# Mutating a minibinder against an IS200/IS605 family transposase

The target was an IS200/IS605 family transposase from Cyanophyceae, possibly a single domain of it: MPEKYRHKTTSVTLINYHFVWIPKRRKKVLVGNVAIKLEELLYEKTKELECEILALEIMEDHVHLFVSCPPTLAPDQIMFRLKGYTSRVLRQEFPHLLRLPSMWTRSYFCGTAGDASSETIKKYIANQKTR

The starting design was a helical, 70-residue minibinder: ENEVAKAMRKAIDIFKEFYRKARENGSDDDLEKLLQELNEAYKEFEKLVKENGASSELLSFFIAIMILIQ

The site centered on target strands bearing His18, Val20, His62, His64 and Phe109. Around them lay a basic loop at Lys24 to Arg26, a stretch through Thr105 and Ser107, and a helix carrying Ile121 and Tyr124.

All structures and outcomes here were computed, and none was confirmed by experiment. Each mutant was built on and compared with the best design so far, called the reference.

## Helix 2 and its neighbors

The first mutant had threonine in place of the binder's Leu35, which packed against target Ser107 and Tyr108. The predicted outcome was a loss of binding. The mutant could not be placed reliably on the target, perhaps because short, polar threonine covered this patch poorly.

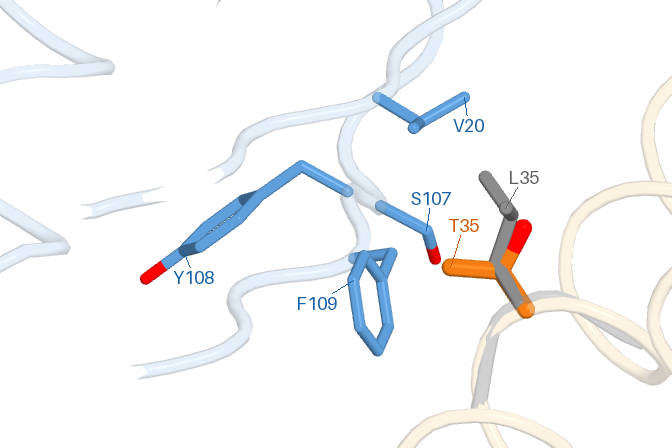
Threonine in place of Leu35, laid onto the earlier pose near target Ser107 and Tyr108, with the old side chain gray, the new one orange and target residues blue. Throughout, dashed lines are the polar contacts of just the one model drawn; the text follows the consensus of the predictions, so the two can differ.

Leucine in place of Glu46 came with methionine in place of Phe62; the old residues only grazed target Thr112 and Phe109, respectively. Predicted affinity sank below the reference. No dependable pose emerged, which such faint contacts did not explain, and neither mutation could be singled out.

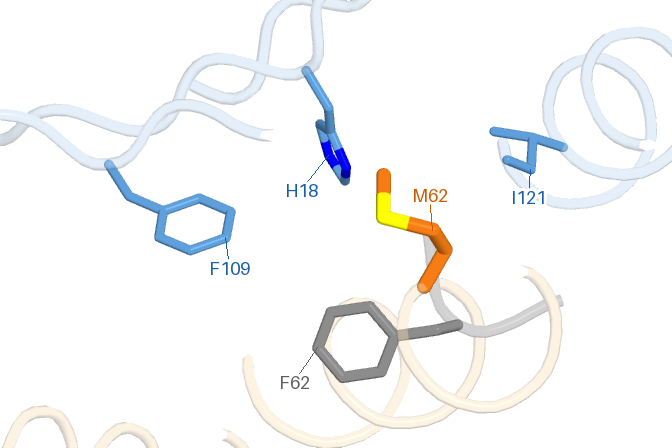
Methionine in place of Phe62, near target His18, Phe109 and Ile121.

Another pair put serine in place of Glu32 and lysine in place of Glu46. Glu32 lay against target Thr105 and Ser107 and hydrogen-bonded to the latter, while Glu46 brushed Thr112. Modelled binding was worse than that of the reference, and the pose was uncertain. Serine may have been too short for the hydrogen bond, though the charge reversal could also have mattered.

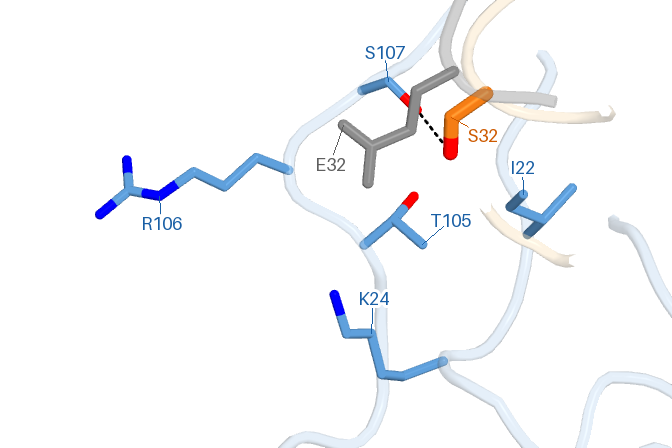
Serine in place of Glu32, near target Thr105 and Ser107.

Phenylalanine in place of Leu35 was combined with asparagine in place of Leu38. These leucines covered target Ser107 and Tyr108, and Phe109, respectively. Expected affinity fell, and no convincing complex formed. A crowding ring, a polar amide beside Phe109, or both could have been responsible.

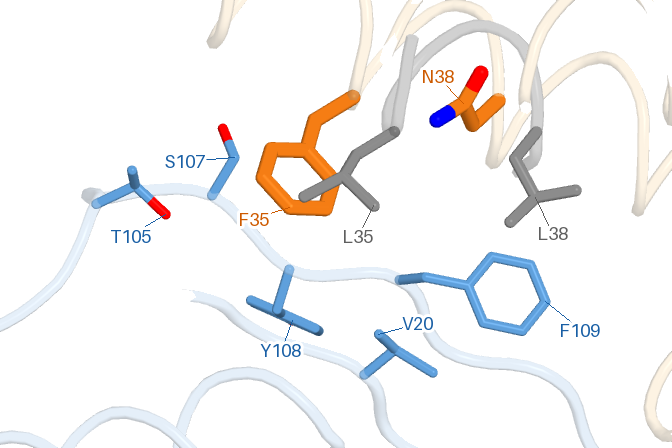
Phenylalanine in place of Leu35 and asparagine in place of Leu38, near target Ser107, Tyr108 and Phe109.

Lysine in place of Leu38 changed only that neighbor of target Phe109. The computed result was a loss of binding, with no reliable pose. Like the asparagine result, this suggested that the target's ring preferred a nonpolar partner.

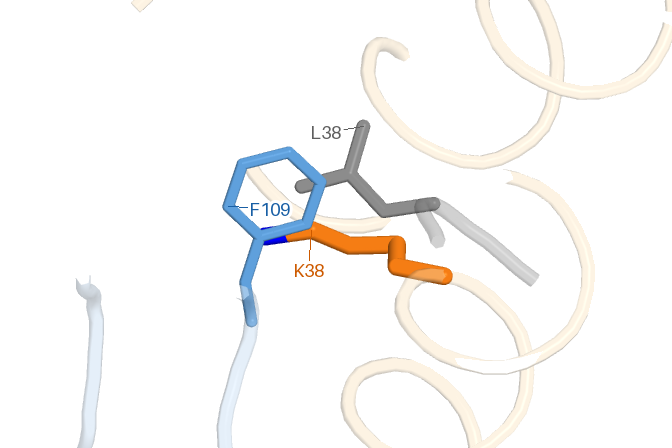
Lysine in place of Leu38, near target Phe109.

On helix 1, leucine went in place of Phe18, which rested on target Val20, Ile22 and His62. Predicted affinity dropped below the reference, and the binder's placement became doubtful. Leucine was still hydrophobic, but probably too small to span the same surface.

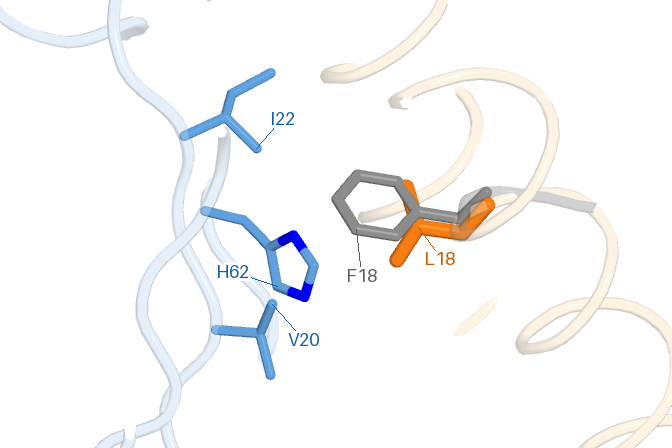
Leucine in place of Phe18, laid onto the earlier pose near target Val20, Ile22 and His62.

Leucine in place of Glu32 altered the partner of target Thr105 and Ser107, this time alone. Modelled binding was poorer than that of the reference, without a trustworthy pose. Leucine could not hydrogen-bond through its side chain, a likely handicap beside these hydroxyl groups.

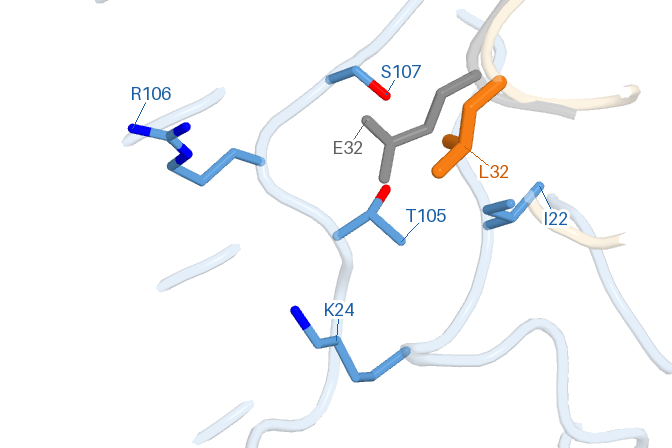
Leucine in place of Glu32, near target Thr105 and Ser107.

## The center and rim of the site

Proline went in place of Ala22, which lay at the fringe of target Arg26 and Asp61 near the end of helix 1. Expected affinity stayed about where it was, and the starting design remained the reference. Proline made no lasting target contact. Binder Ile67 reached target His18, while binder Phe61 left Tyr124 and Met66 left His18. Proline disrupts helices, but may have been tolerated so near the end of one.

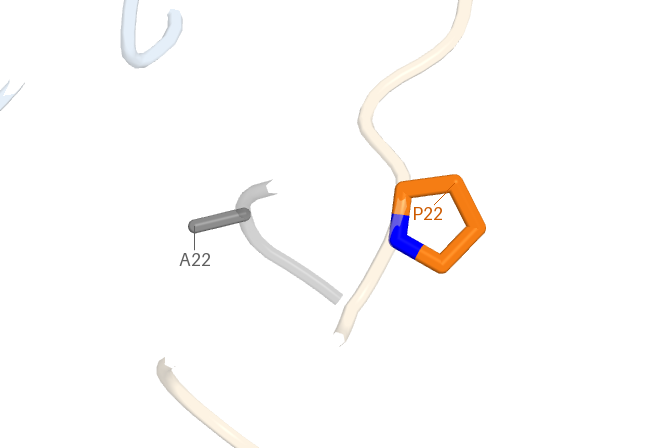
Proline in place of Ala22, with the old binder laid onto the new pose and no target residue close enough to draw.

In helix 3, leucine went in place of Ile63, which packed on target His18, Ala113 and Ile121. The predicted outcome was a gain in binding, and this mutant became the reference. Leucine kept His18 and Ala113 and traded Ile121 for Phe109, Gly111 and Thr112, while binder Ile67 also met His18. Branching farther from the backbone probably let leucine fit this surface, and its own helix, more comfortably.

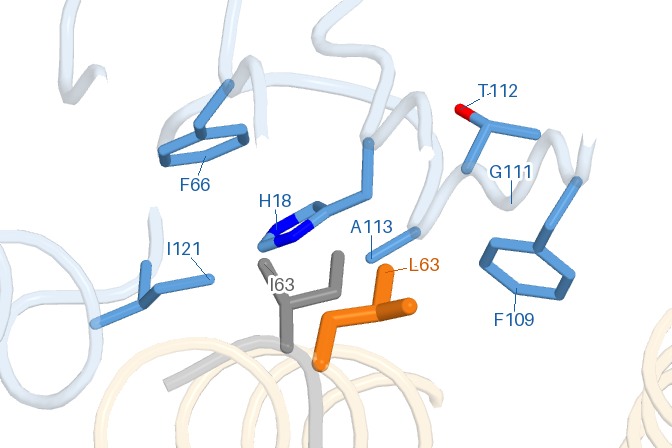
Leucine in place of Ile63, near target His18, Phe109, Gly111, Thr112 and Ala113.

Next came tyrosine in place of Glu32, which now hydrogen-bonded to both the side chain and backbone of target Ser107 and still touched Thr105. Predicted affinity sank far below the reference, and no credible pose remained. Together with serine and leucine, this suggested that glutamate's reach and carboxylate were hard to replace.

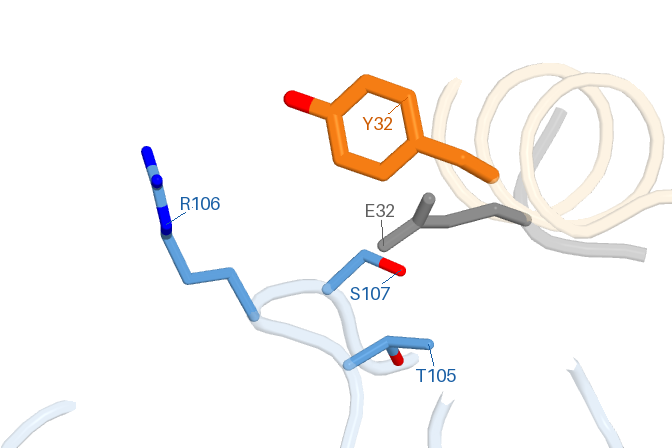
Tyrosine in place of Glu32, near target Thr105, Arg106 and Ser107.

At the binder's C-terminus, tyrosine went in place of Gln70, a hydrogen-bond partner of target Arg131. Computed binding was worse than that of the reference. Tyrosine found no stable partner, binder Leu63 lost target Ala113, and binder Leu68 lost Gln128. The bulky ring may have unsettled the seating of helix 3.

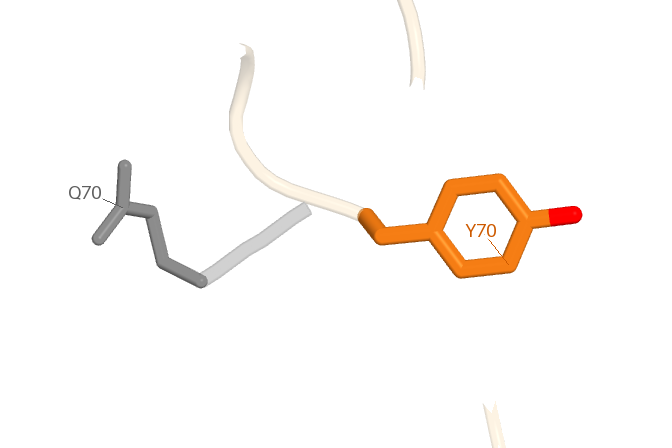
Tyrosine in place of Gln70, with the old binder laid onto the new pose and no target residue close enough to draw.

## The connecting loop and the flanking helices

In the loop between helices 1 and 2, glycine went in place of Asn25, which leaned on target Lys27. Predicted affinity rose sharply, and the mutation was carried into the reference. Glycine hardly met Lys27, but the pose shifted. Binder Tyr19 moved from target His62 to Met59, and binder Asp28 gained a hydrogen bond to the Arg26 backbone. Binder Glu32 took over target Ile22 from Leu31 and stopped packing on Ser107. Glycine's backbone freedom probably allowed a better placement of the helices.

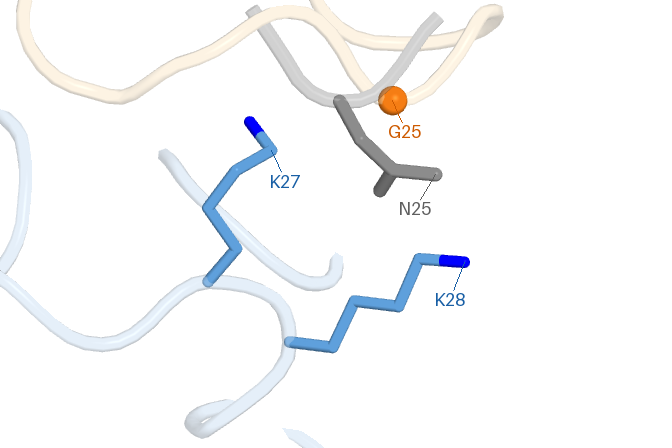
Glycine in place of Asn25, near target Lys27 and Lys28.

Serine then went in place of Gln70, which in this pose only skimmed target Gln128. The modelled outcome was no real change in binding, so the reference stood. Serine just brushed target Glu57, apparently exchanging one marginal contact for another without tyrosine's bulk.

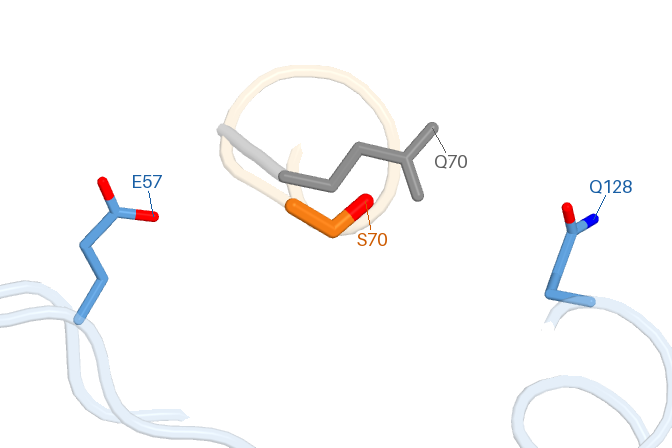
Serine in place of Gln70, near target Glu57 and Gln128.

Glutamine went in place of Leu63, by now packed against target Tyr124. Expected affinity fell far below the reference. Glutamine still touched Tyr124, and some helix 2 contacts returned, but binder Leu58 lost target Gly114 and binder Phe62 lost Tyr17. A polar amide was probably a poor substitute for leucine against the ring.

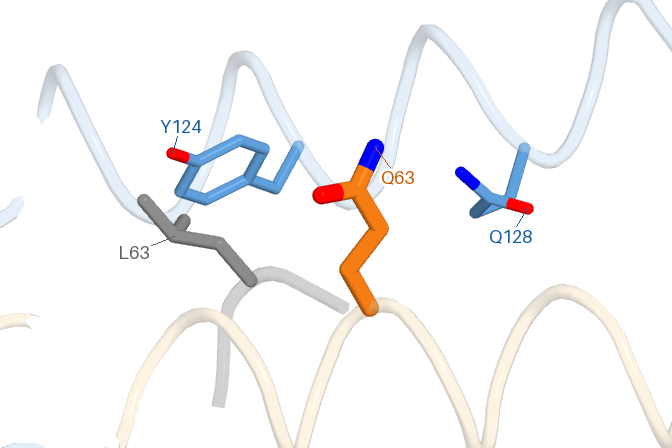
Glutamine in place of Leu63, near target Tyr124 and Gln128.

Isoleucine in place of Leu35 accompanied phenylalanine in place of Leu58. Leu35 touched target Val20, Ser107 and Tyr108, and Leu58 touched Gly114. Predicted binding was much worse than that of the reference. Ile35 kept Tyr108 but exchanged the others for Phe109, while Phe58 added Ala113. Binder Phe15 gained target Val20 and Phe109, and binder Phe61 lost Phe109. Isoleucine, branched near the backbone like threonine, may have fitted badly, but its effect was inseparable from that of Phe58.

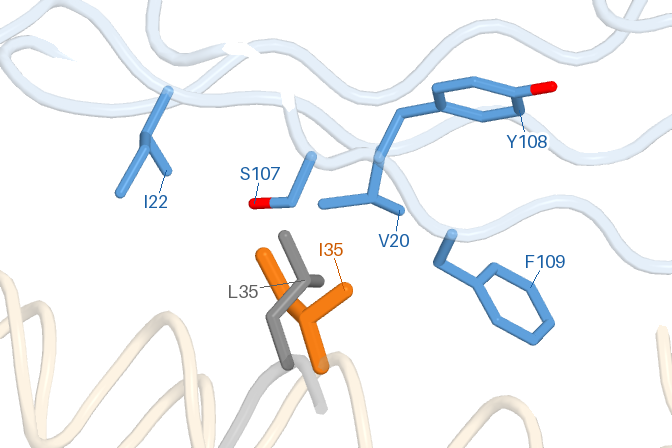
Isoleucine in place of Leu35, near target Val20, Ser107, Tyr108 and Phe109.

Serine in place of Arg23 came with methionine in place of Asp28. Arg23 had no persistent target contact, whereas Asp28 packed on target Arg25 and hydrogen-bonded to the backbone of Arg25 and Arg26. Computed affinity fell steeply, leaving no reliable pose. Losing the carboxylate beside this basic loop was a plausible cause, though neither mutation was tested alone.

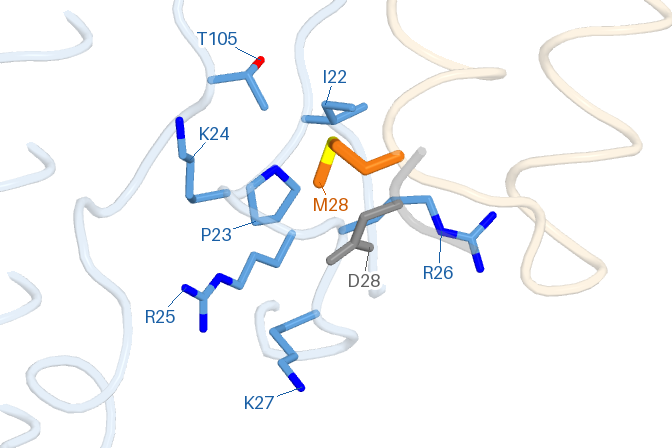
Methionine in place of Asp28, near target Lys24, Arg25 and Arg26.

Tryptophan in place of Leu63 again changed the partner of target Tyr124. The predicted outcome was a loss of binding. Tryptophan lay on Gln128 instead, binder Tyr19 regained target His62, and binder Glu32 left Ile22. The indole was presumably too large for leucine's space.

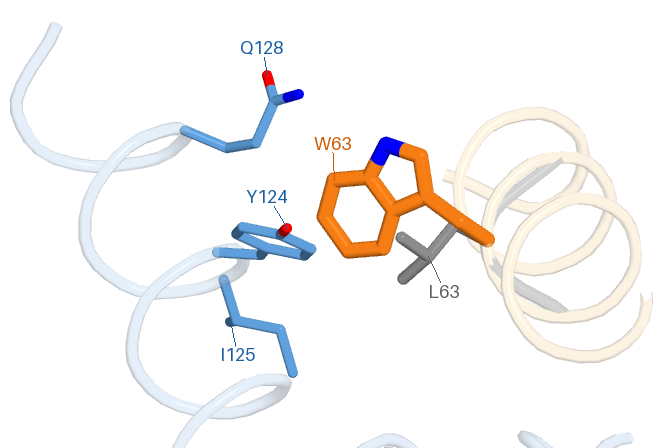
Tryptophan in place of Leu63, near target Tyr124, Ile125 and Gln128.

Alanine in place of Gly26 was paired with isoleucine in place of Ala64. Gly26 grazed target Lys27, and Ala64 had no steady partner. Predicted affinity rose above the reference, and both mutations were kept. Neither new residue held a target contact. However, binder Asp28 exchanged its hydrogen bond to the target Arg26 backbone for a salt bridge with Lys24. Binder Tyr19 regained target His62 and Leu31 displaced Glu32 on Ile22, while Leu35 left Ser107. The benefit was probably indirect and could not be assigned to either mutation.

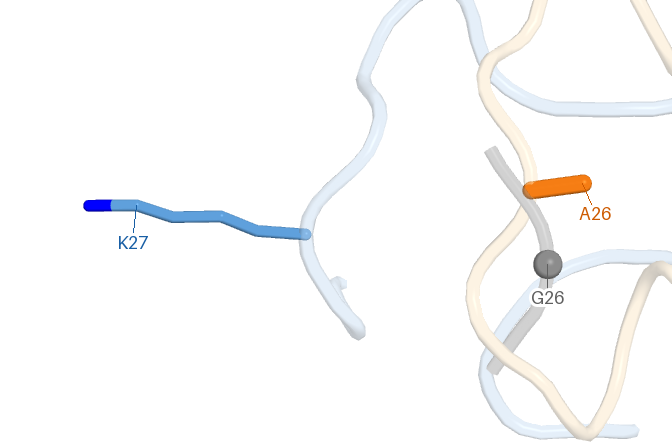
Alanine in place of Gly26, near target Lys27.

## The interface as a whole

That mutant was the best overall, with a confidently modelled interface and predicted binding far better than at the start. It carried Gly25, Ala26, Leu63 and Ile64: ENEVAKAMRKAIDIFKEFYRKAREGASDDDLEKLLQELNEAYKEFEKLVKENGASSELLSFFLIIMILIQ

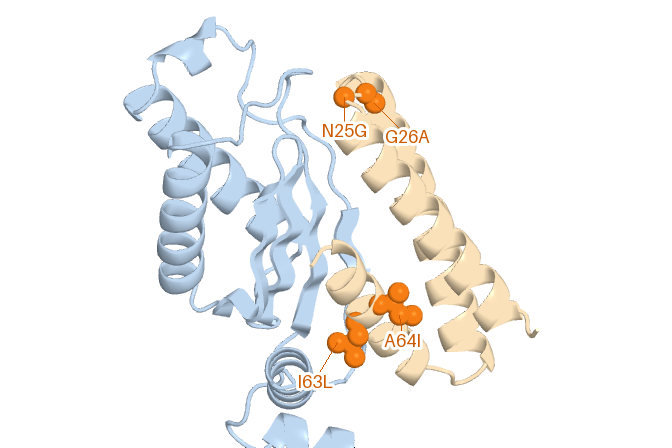
The final complex, with the target pale blue, the binder pale orange and side chains that differ from the start as orange spheres.

The predictions favored hydrophobic cover over the target's strands: a broad ring at binder position 18 against Val20, Ile22 and His62, and leucine at 38 against Phe109. They also favored keeping Leu35, although it was not a steady contact in the final model. At 63, which ended against target Tyr124, leucine was preferred to isoleucine, glutamine or tryptophan. Binder Phe62 lay among target Tyr17, His18, Phe66 and Ile121, but was never mutated alone.

At the polar edge, the predictions favored glutamate at binder position 32 for target Ser107 and, less certainly, aspartate at 28 for the basic loop. Binder Asn39 and Tyr42, both untested, hydrogen-bonded to the target backbone at Tyr108 and Thr112. Glycine at 25 seemed to help through loop shape. The changes to avoid were polar residues at 35, 38 or 63, a smaller side chain at 18, loss of either carboxylate, and bulky rings at 32, 63 or 70.